The target is a DUF732 domain-containing protein from Mycobacteriaceae.

Target sequence: MAHADQASYIQYINDHNLRIPLWTDGQLYGMGVKICMFLHEGMSPQEVSDAQGPTMFLDNMGVIRASQETICPDTLR

Starting minibinder sequence: SEELQEEARLMLEVVKKFLDWLDTSPAAKLVPPDIYRRRVRKLKRLARRLERAIEEGDDEEIEEALDELMETLIEFQDDILRAAARR

Backbone model:
């Protein structure tokens, strides 16, 4: 209930083959929320991607887009 | 288990690539030096602990080290993102 957009986010992740084996749904969603926070603070998607580094996300920009499409669509403007 | 050991080896590769990337990241250089050094030392210590757990076949220790490594990577990434956002 408190995470109503989590289902949409995880569905997007699964639909676009963005899932990473070591990350749980909760960890992925937590990162999605943080991505939105930094975008709202004025970071561009590319700046977020560059600061994230080569973690478990094989496609950092894809995961950022998943966050924008489902959690913070206002950042797509 | 075989699956757990495969996950552990993947995590070690991620940690190695992350540490190598830190050397060239402008954002990582914005992290306060004392925090940066603490995170790097912790990642290296946990990686060695994970390597030993794999060699010993100790699944419980593998799980614990994996969890701590994941948590530490997330915390370090968060430090770097926060540092970058302040600029």
């Amino acid at each position: 209930m408190a995470h109503a957009d989590q289902a949409s986010y995880i569905q997007y992740i699964n639909d676009h083959n963005l899932r990473i084996p070591l990350w749980t749904d909760g960890q992925l969603y937590g990162m999605g929320v943080k991505i939105c926070m930094f975008l709202h603070e004025g970071m561009s998607p590319q700046e977020v991607s560059d600061a994230q580094g080569p973690t478990m996300f094989l496609d950092n920009m894809g995961v950022i887009r998943a966050s924008q499409e489902t959690i913070c669509p206002d950042t797509l403007r | 288990s075989e699956e757990l050991q495969e996950e552990a080896r993947l995590m070690l590769e991620v940690v190695k690539k992350f540490l190598d990337w830190l050397d060239t990241s402008p954002a990582a250089k914005l992290v306060p030096p004392d925090i940066y050094r603490r995170r790097v030392r912790k990642l290296k210590r946990l990686a060695r602990r994970l390597e030993r757990a794999i060699e010993e076949g100790d699944d419980e220790e593998i799980e614990e080290a994996l969890d701590e490594l994941m948590e530490t990577l997330i915390e370090f990434q968060d430090d770097i993102l926060r540092a970058a956002a302040r600029r």

All structures and outcomes described here are computed, and none has been measured experimentally.

The first candidate changes Q to H at binder position 77, in helix 4, where glutamine packs against target M31 and Q52 and hydrogen-bonds to the Q52 backbone. It comes out far behind the starting design in the prediction. Histidine keeps the packing and reaches T55 but loses the hydrogen bond, perhaps because its rigid ring cannot adopt the required geometry. The starting design remains the template, the best design so far, on which each candidate is built and against which it is judged.

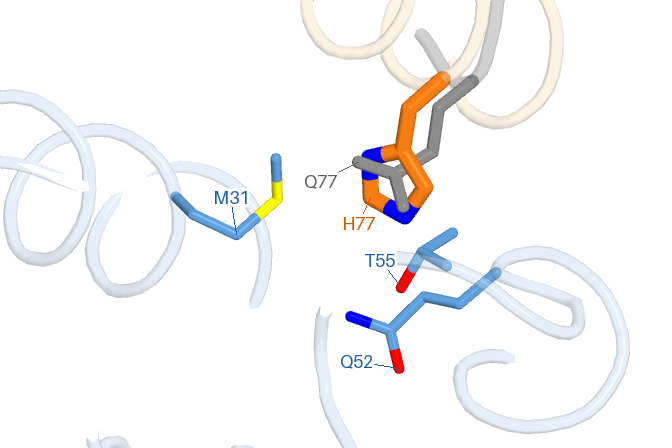
Q to H at position 77 with target M31, Q52 and T55; in close-ups, the old side chain is gray, the new one orange and the target's residues blue. Only one of the repeated predictions is pictured each time, with dashes for its possible hydrogen bonds; the text counts only contacts that most of the models share.

Also in helix 4, D to L at position 78 replaces an aspartate that only grazes target K34 and F38. The substitution is predicted to be deleterious. Leucine packs against both residues, but this probably does not make up for removing a negative charge near the lysine.

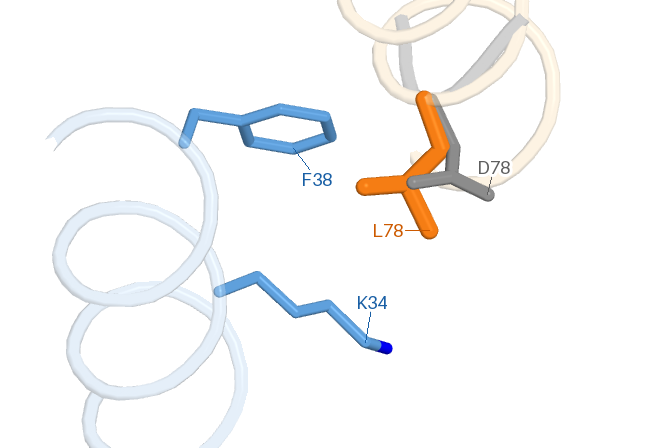
D to L at position 78, with target K34 and F38.

Binder R82, further along that helix, rests against target F38. With R to G at position 82, the modelled interaction gets weaker. Glycine makes almost no contact with the ring, and its flexibility may also destabilize the helix.

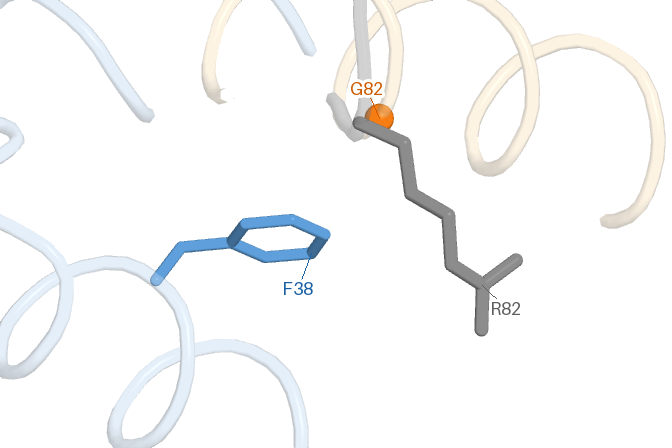
R to G at position 82, with target F38.

In helix 1, V to I at position 14 enlarges a side chain that touches target T55 and M56. This candidate comes out ahead in the prediction and becomes the template. Isoleucine keeps T55 and trades M56 for I20, while binder L73 gains target W23, binder I74 gains M56, and binder Q77 hydrogen-bonds to T55. The extra carbon likely fills the space against these target loops more fully.

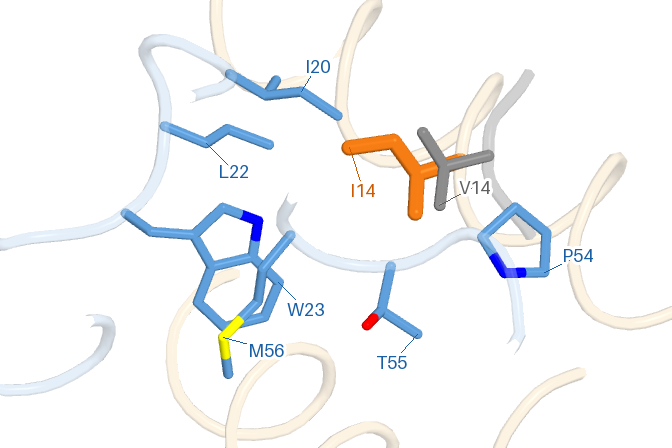
V to I at position 14, with target I20, L22, W23, P54, T55 and M56.

The next substitution is I to N at position 74, where the helix 4 isoleucine lies against target W23 and M56. The prediction puts it behind the template. Asparagine hydrogen-bonds to target K34 but gives up both nonpolar contacts, which appear to be worth more.

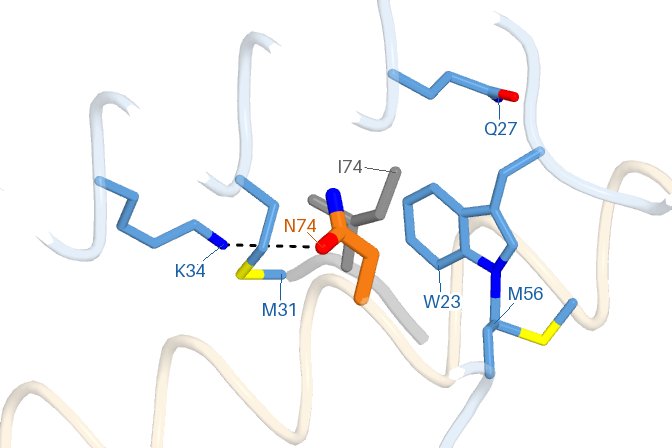
I to N at position 74, with target W23, Q27, M31, K34 and M56.

L to K at position 81 alters a helix 4 residue nestled among target F38, V48 and A51. The modelled interaction becomes much weaker. Lysine retains F38 and A51 and hydrogen-bonds to Q52, but loses V48, and neighboring binder residues lose packing too. A charged group probably suits this hydrophobic patch poorly.

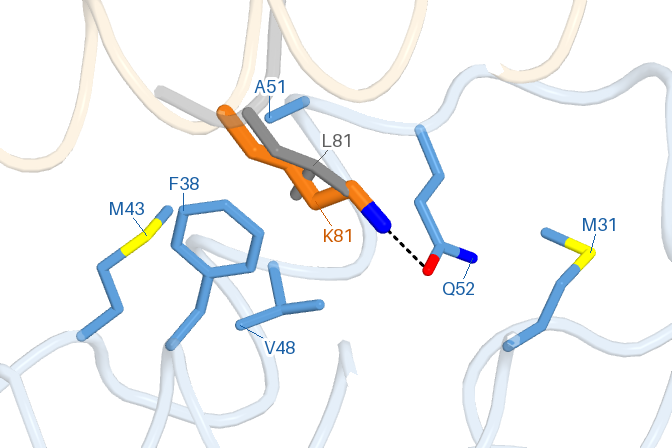
L to K at position 81, with target M31, F38, M43, V48, A51 and Q52.

Another candidate changes R to Y at position 82, replacing the arginine that leans on target F38. It is predicted to be neutral, and the template keeps arginine. Tyrosine holds F38 and adds M37. Together with the glycine result, this suggests that the position needs enough bulk to cover F38 but no particular charge.

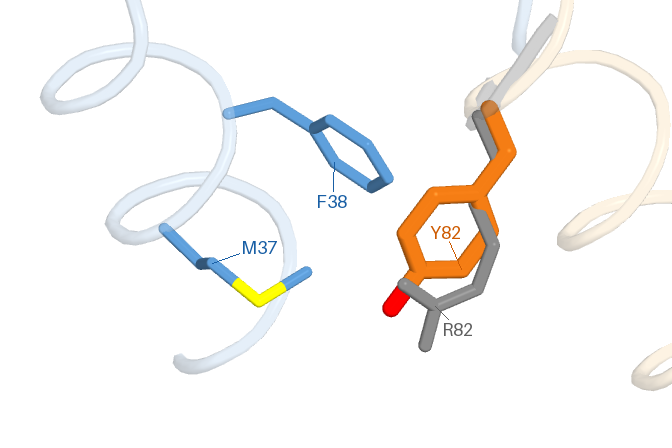
R to Y at position 82, with target M37 and F38.

The template's I14 contacts target I20 and T55. I to N at position 14 is predicted to be strongly deleterious. Asparagine touches T55 and M56, much as valine did, but binder L10 and M11 lose target L22, and binder L73 loses W23. A polar amide seems to disrupt the surrounding hydrophobic cluster.

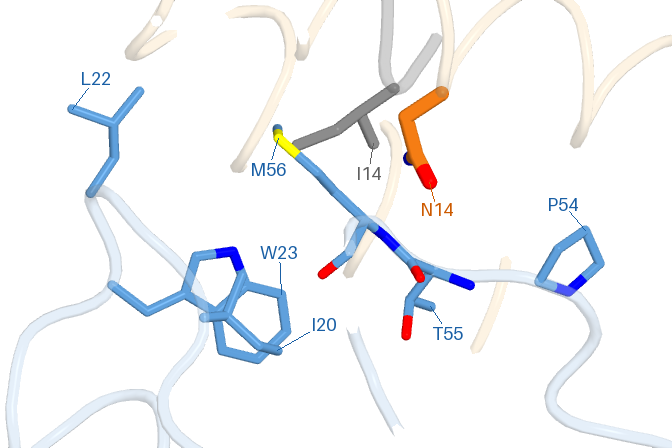
I to N at position 14, with target I20, L22, W23, P54, T55 and M56.

One turn along helix 1, F to W at position 18 enlarges a ring that sits on target T55. The candidate falls behind in the prediction. Tryptophan contacts P54 instead, and helix 4 loses packing against W23 and M56 as well as its hydrogen bond to T55. The larger ring may push the target loop out of place.

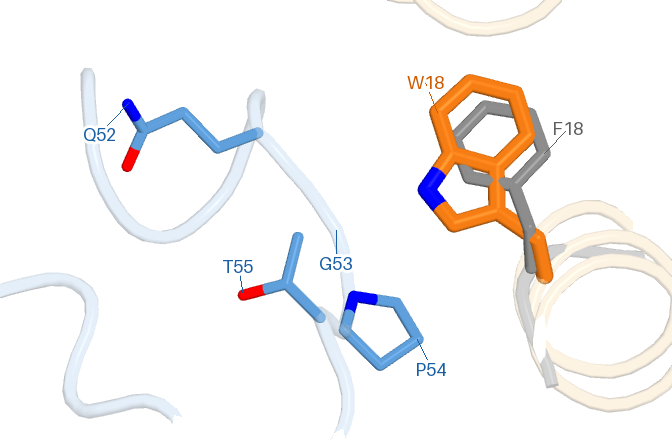
F to W at position 18, with target Q52, G53, P54 and T55.

Binder M11, also in helix 1, packs against target L22 and W23. M to N at position 11 makes the modelled interaction far weaker. Asparagine hydrogen-bonds to W23 and the P21 backbone, but methionine's packing disappears, as does the contact between binder L10 and target L22. The new bonds apparently cannot replace that hydrophobic cover.

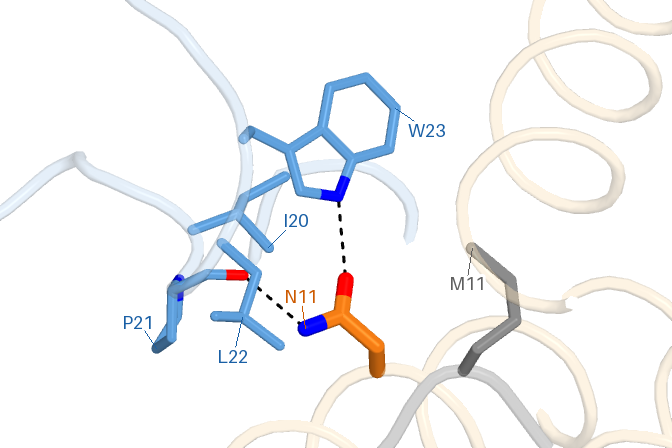
M to N at position 11, with target I20, P21, L22 and W23.

Q to E at position 77 changes a glutamine that touches target M31 and Q52 and hydrogen-bonds to T55 and the Q52 backbone. The substitution is predicted to be beneficial and joins I14 in the template. Glutamate leaves M31 and Q52, packs against T55, and hydrogen-bonds to both T55 and the G53 backbone. Binder F18 also gains G53, and binder L73 gains T55. A carboxylate on a flexible side chain plausibly accepts this loop's hydrogen bonds better than glutamine or histidine can.

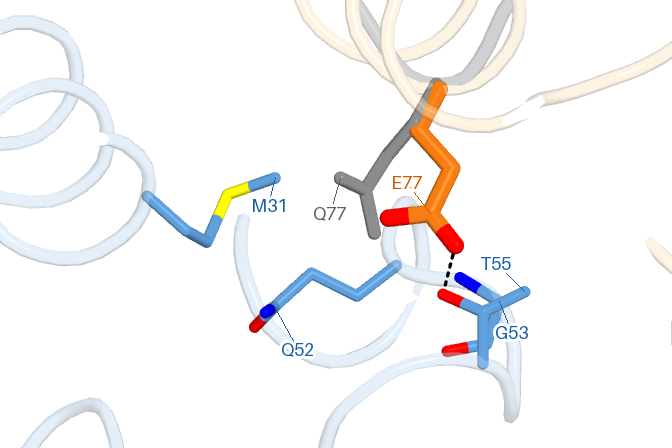
Q to E at position 77, with target M31, Q52, G53 and T55.

Near the start of helix 1, E to D at position 7 shortens an acidic residue that touches target L22. The modelled interaction is essentially unchanged, so glutamate stays. Aspartate keeps the same contact, suggesting that length matters little here.

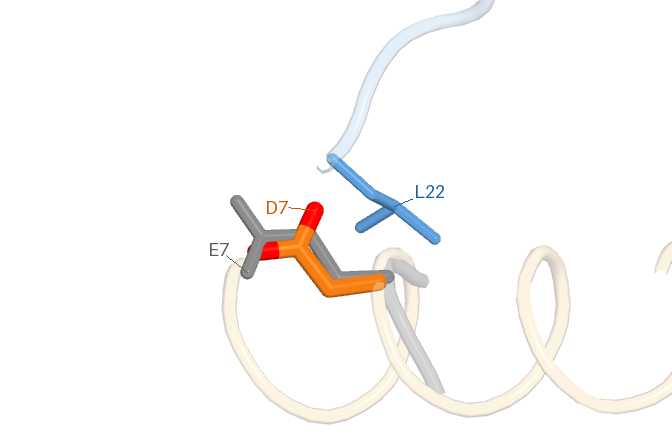
E to D at position 7, with target L22.

M to A at position 70 trims a helix 4 side chain lying against target W23. This candidate trails the template in the prediction. Alanine still touches W23, its backbone hydrogen-bonds to that residue, and binder M11 and I14 also pick up contact with the ring. These adjustments probably compensate only partly for the missing nonpolar bulk.

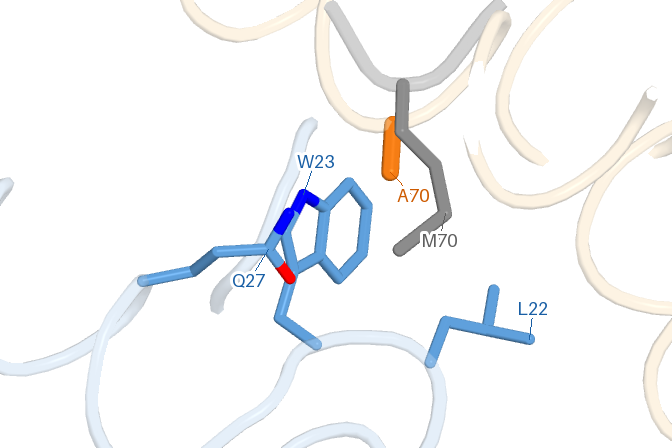
M to A at position 70, with target L22, W23 and Q27.

With I to E at position 74, an acid replaces the isoleucine that contacts target W23 and M56. The effect is predicted to be deleterious. Glutamate packs against W23 and hydrogen-bonds to it but loses M56, while binder D78 loses its packing against target K34. As with asparagine, a hydrogen bond seems a poor exchange for hydrophobic contact here.

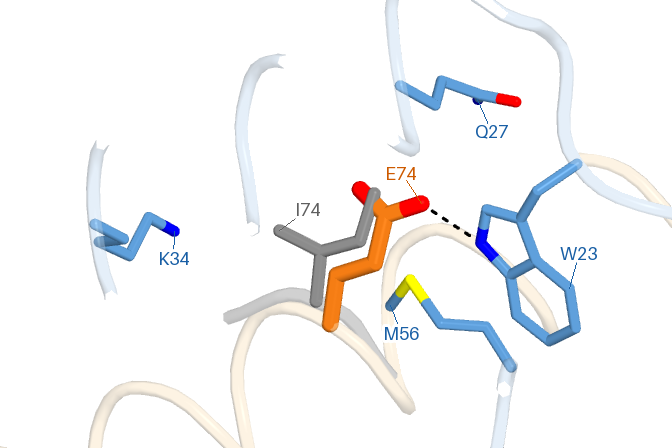
I to E at position 74, with target W23, Q27, K34 and M56.

The neighboring binder residue, L73, spans target W23 and T55. L to V at position 73 comes out level in the prediction, and leucine is retained. Valine reaches both partners, so a somewhat smaller hydrophobic residue appears sufficient.

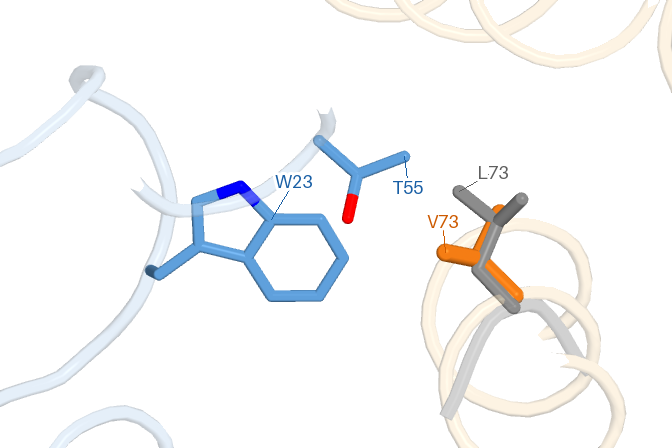
L to V at position 73, with target W23 and T55.

I to M at position 80 changes a helix 4 residue that packs against target A51. The modelled interaction weakens. Methionine barely reaches A51, suggesting that the branched isoleucine meets this small residue better than a long, flexible chain does.

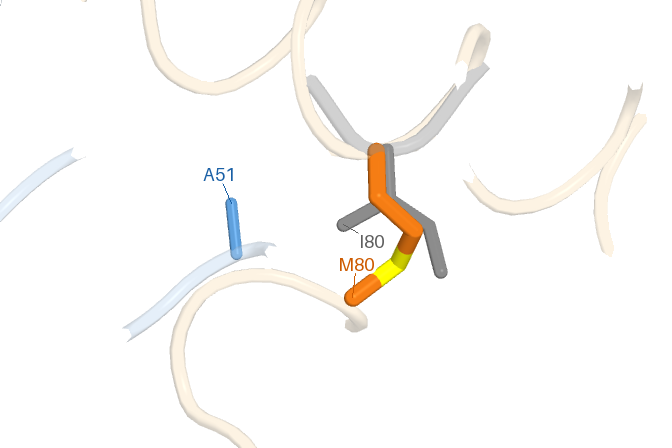
I to M at position 80, with target A51.

In the current template, binder M11 contacts target L22. M to I at position 11 leaves the candidate far behind in the prediction. Isoleucine still touches L22, so its own contacts do not explain the drop, but binder F18 loses target G53 and binder L73 loses W23 and T55. Since asparagine also fares badly, methionine's long, unbranched shape may matter as well as its hydrophobicity.

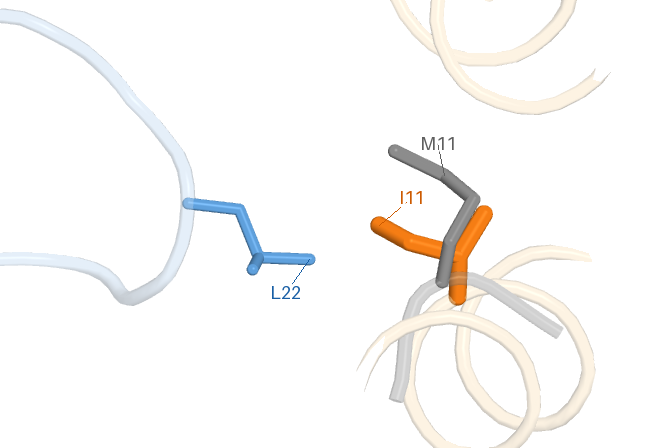
M to I at position 11, with target L22.

M to N at position 70 puts an amide in place of the methionine packed against target W23. It is predicted to be strongly deleterious. Asparagine touches W23 and hydrogen-bonds to it and to the L22 backbone, yet binder F18 and L73 lose packing against the target. Polarity here seems to cost more than the simple loss of bulk seen with alanine.

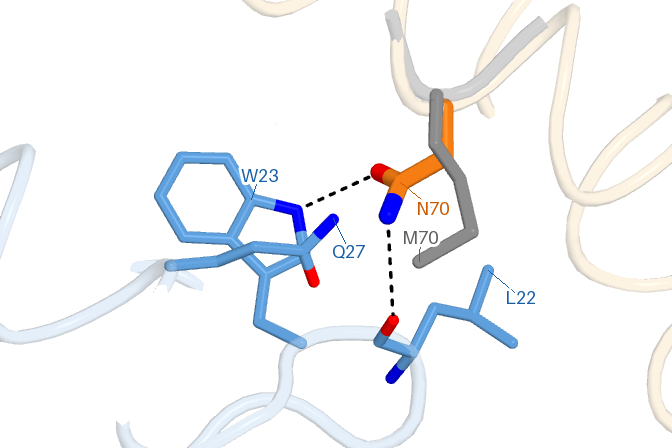
M to N at position 70, with target L22, W23 and Q27.

L to A at position 73 cuts back the leucine that bridges target W23 and T55. The candidate comes out behind in the prediction. Alanine loses W23 and only brushes T55, so it is probably too small for a gap that valine can still fill.

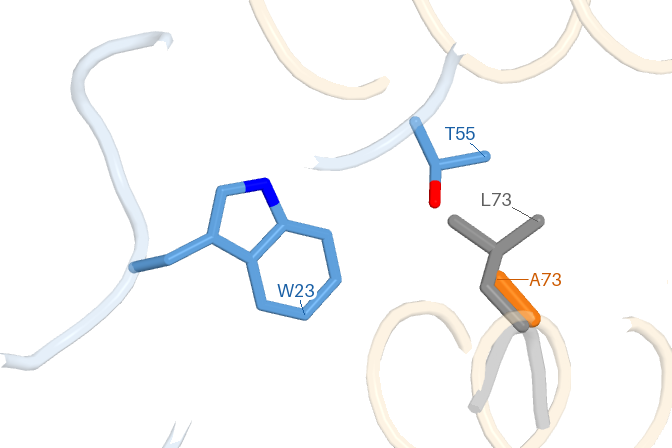
L to A at position 73, with target W23 and T55.

The best design overall carries V to I at position 14 and Q to E at position 77. It comes out far ahead of the starting design in the prediction, and its interface is modelled with confidence.

Final sequence: SEELQEEARLMLEIVKKFLDWLDTSPAAKLVPPDIYRRRVRKLKRLARRLERAIEEGDDEEIEEALDELMETLIEFEDDILRAAARR

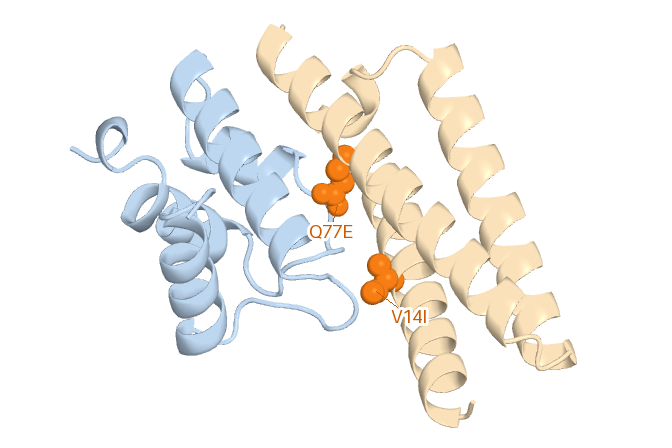
The final complex, with the target in pale blue, the binder in pale orange and the side chains that differ from the start as orange spheres.

The predictions favor a binder that covers the target loops around L22, W23, T55 and M56 with closely fitted hydrophobic side chains: methionine at 11 and 70, isoleucine at 14 and 74, phenylalanine at 18, and leucine or valine at 73. Toward the end of helix 4, they favor isoleucine at 80 against target A51, leucine at 81 against F38, V48 and A51, and a large residue such as arginine or tyrosine at 82 over F38. Binder W21 also lies along target residues A51 to P54, although it is not varied.

Acidic residues are favored at binder position 77, where glutamate hydrogen-bonds to target G53 and T55, and at 78, where aspartate forms a salt bridge with target K34 in the final model. The predictions argue against polar or charged residues at 11, 14, 70, 74 and 81, even when they form new hydrogen bonds. They also disfavor very small residues at 70, 73 and 82, and changes of shape such as isoleucine at 11, tryptophan at 18, histidine at 77 and methionine at 80.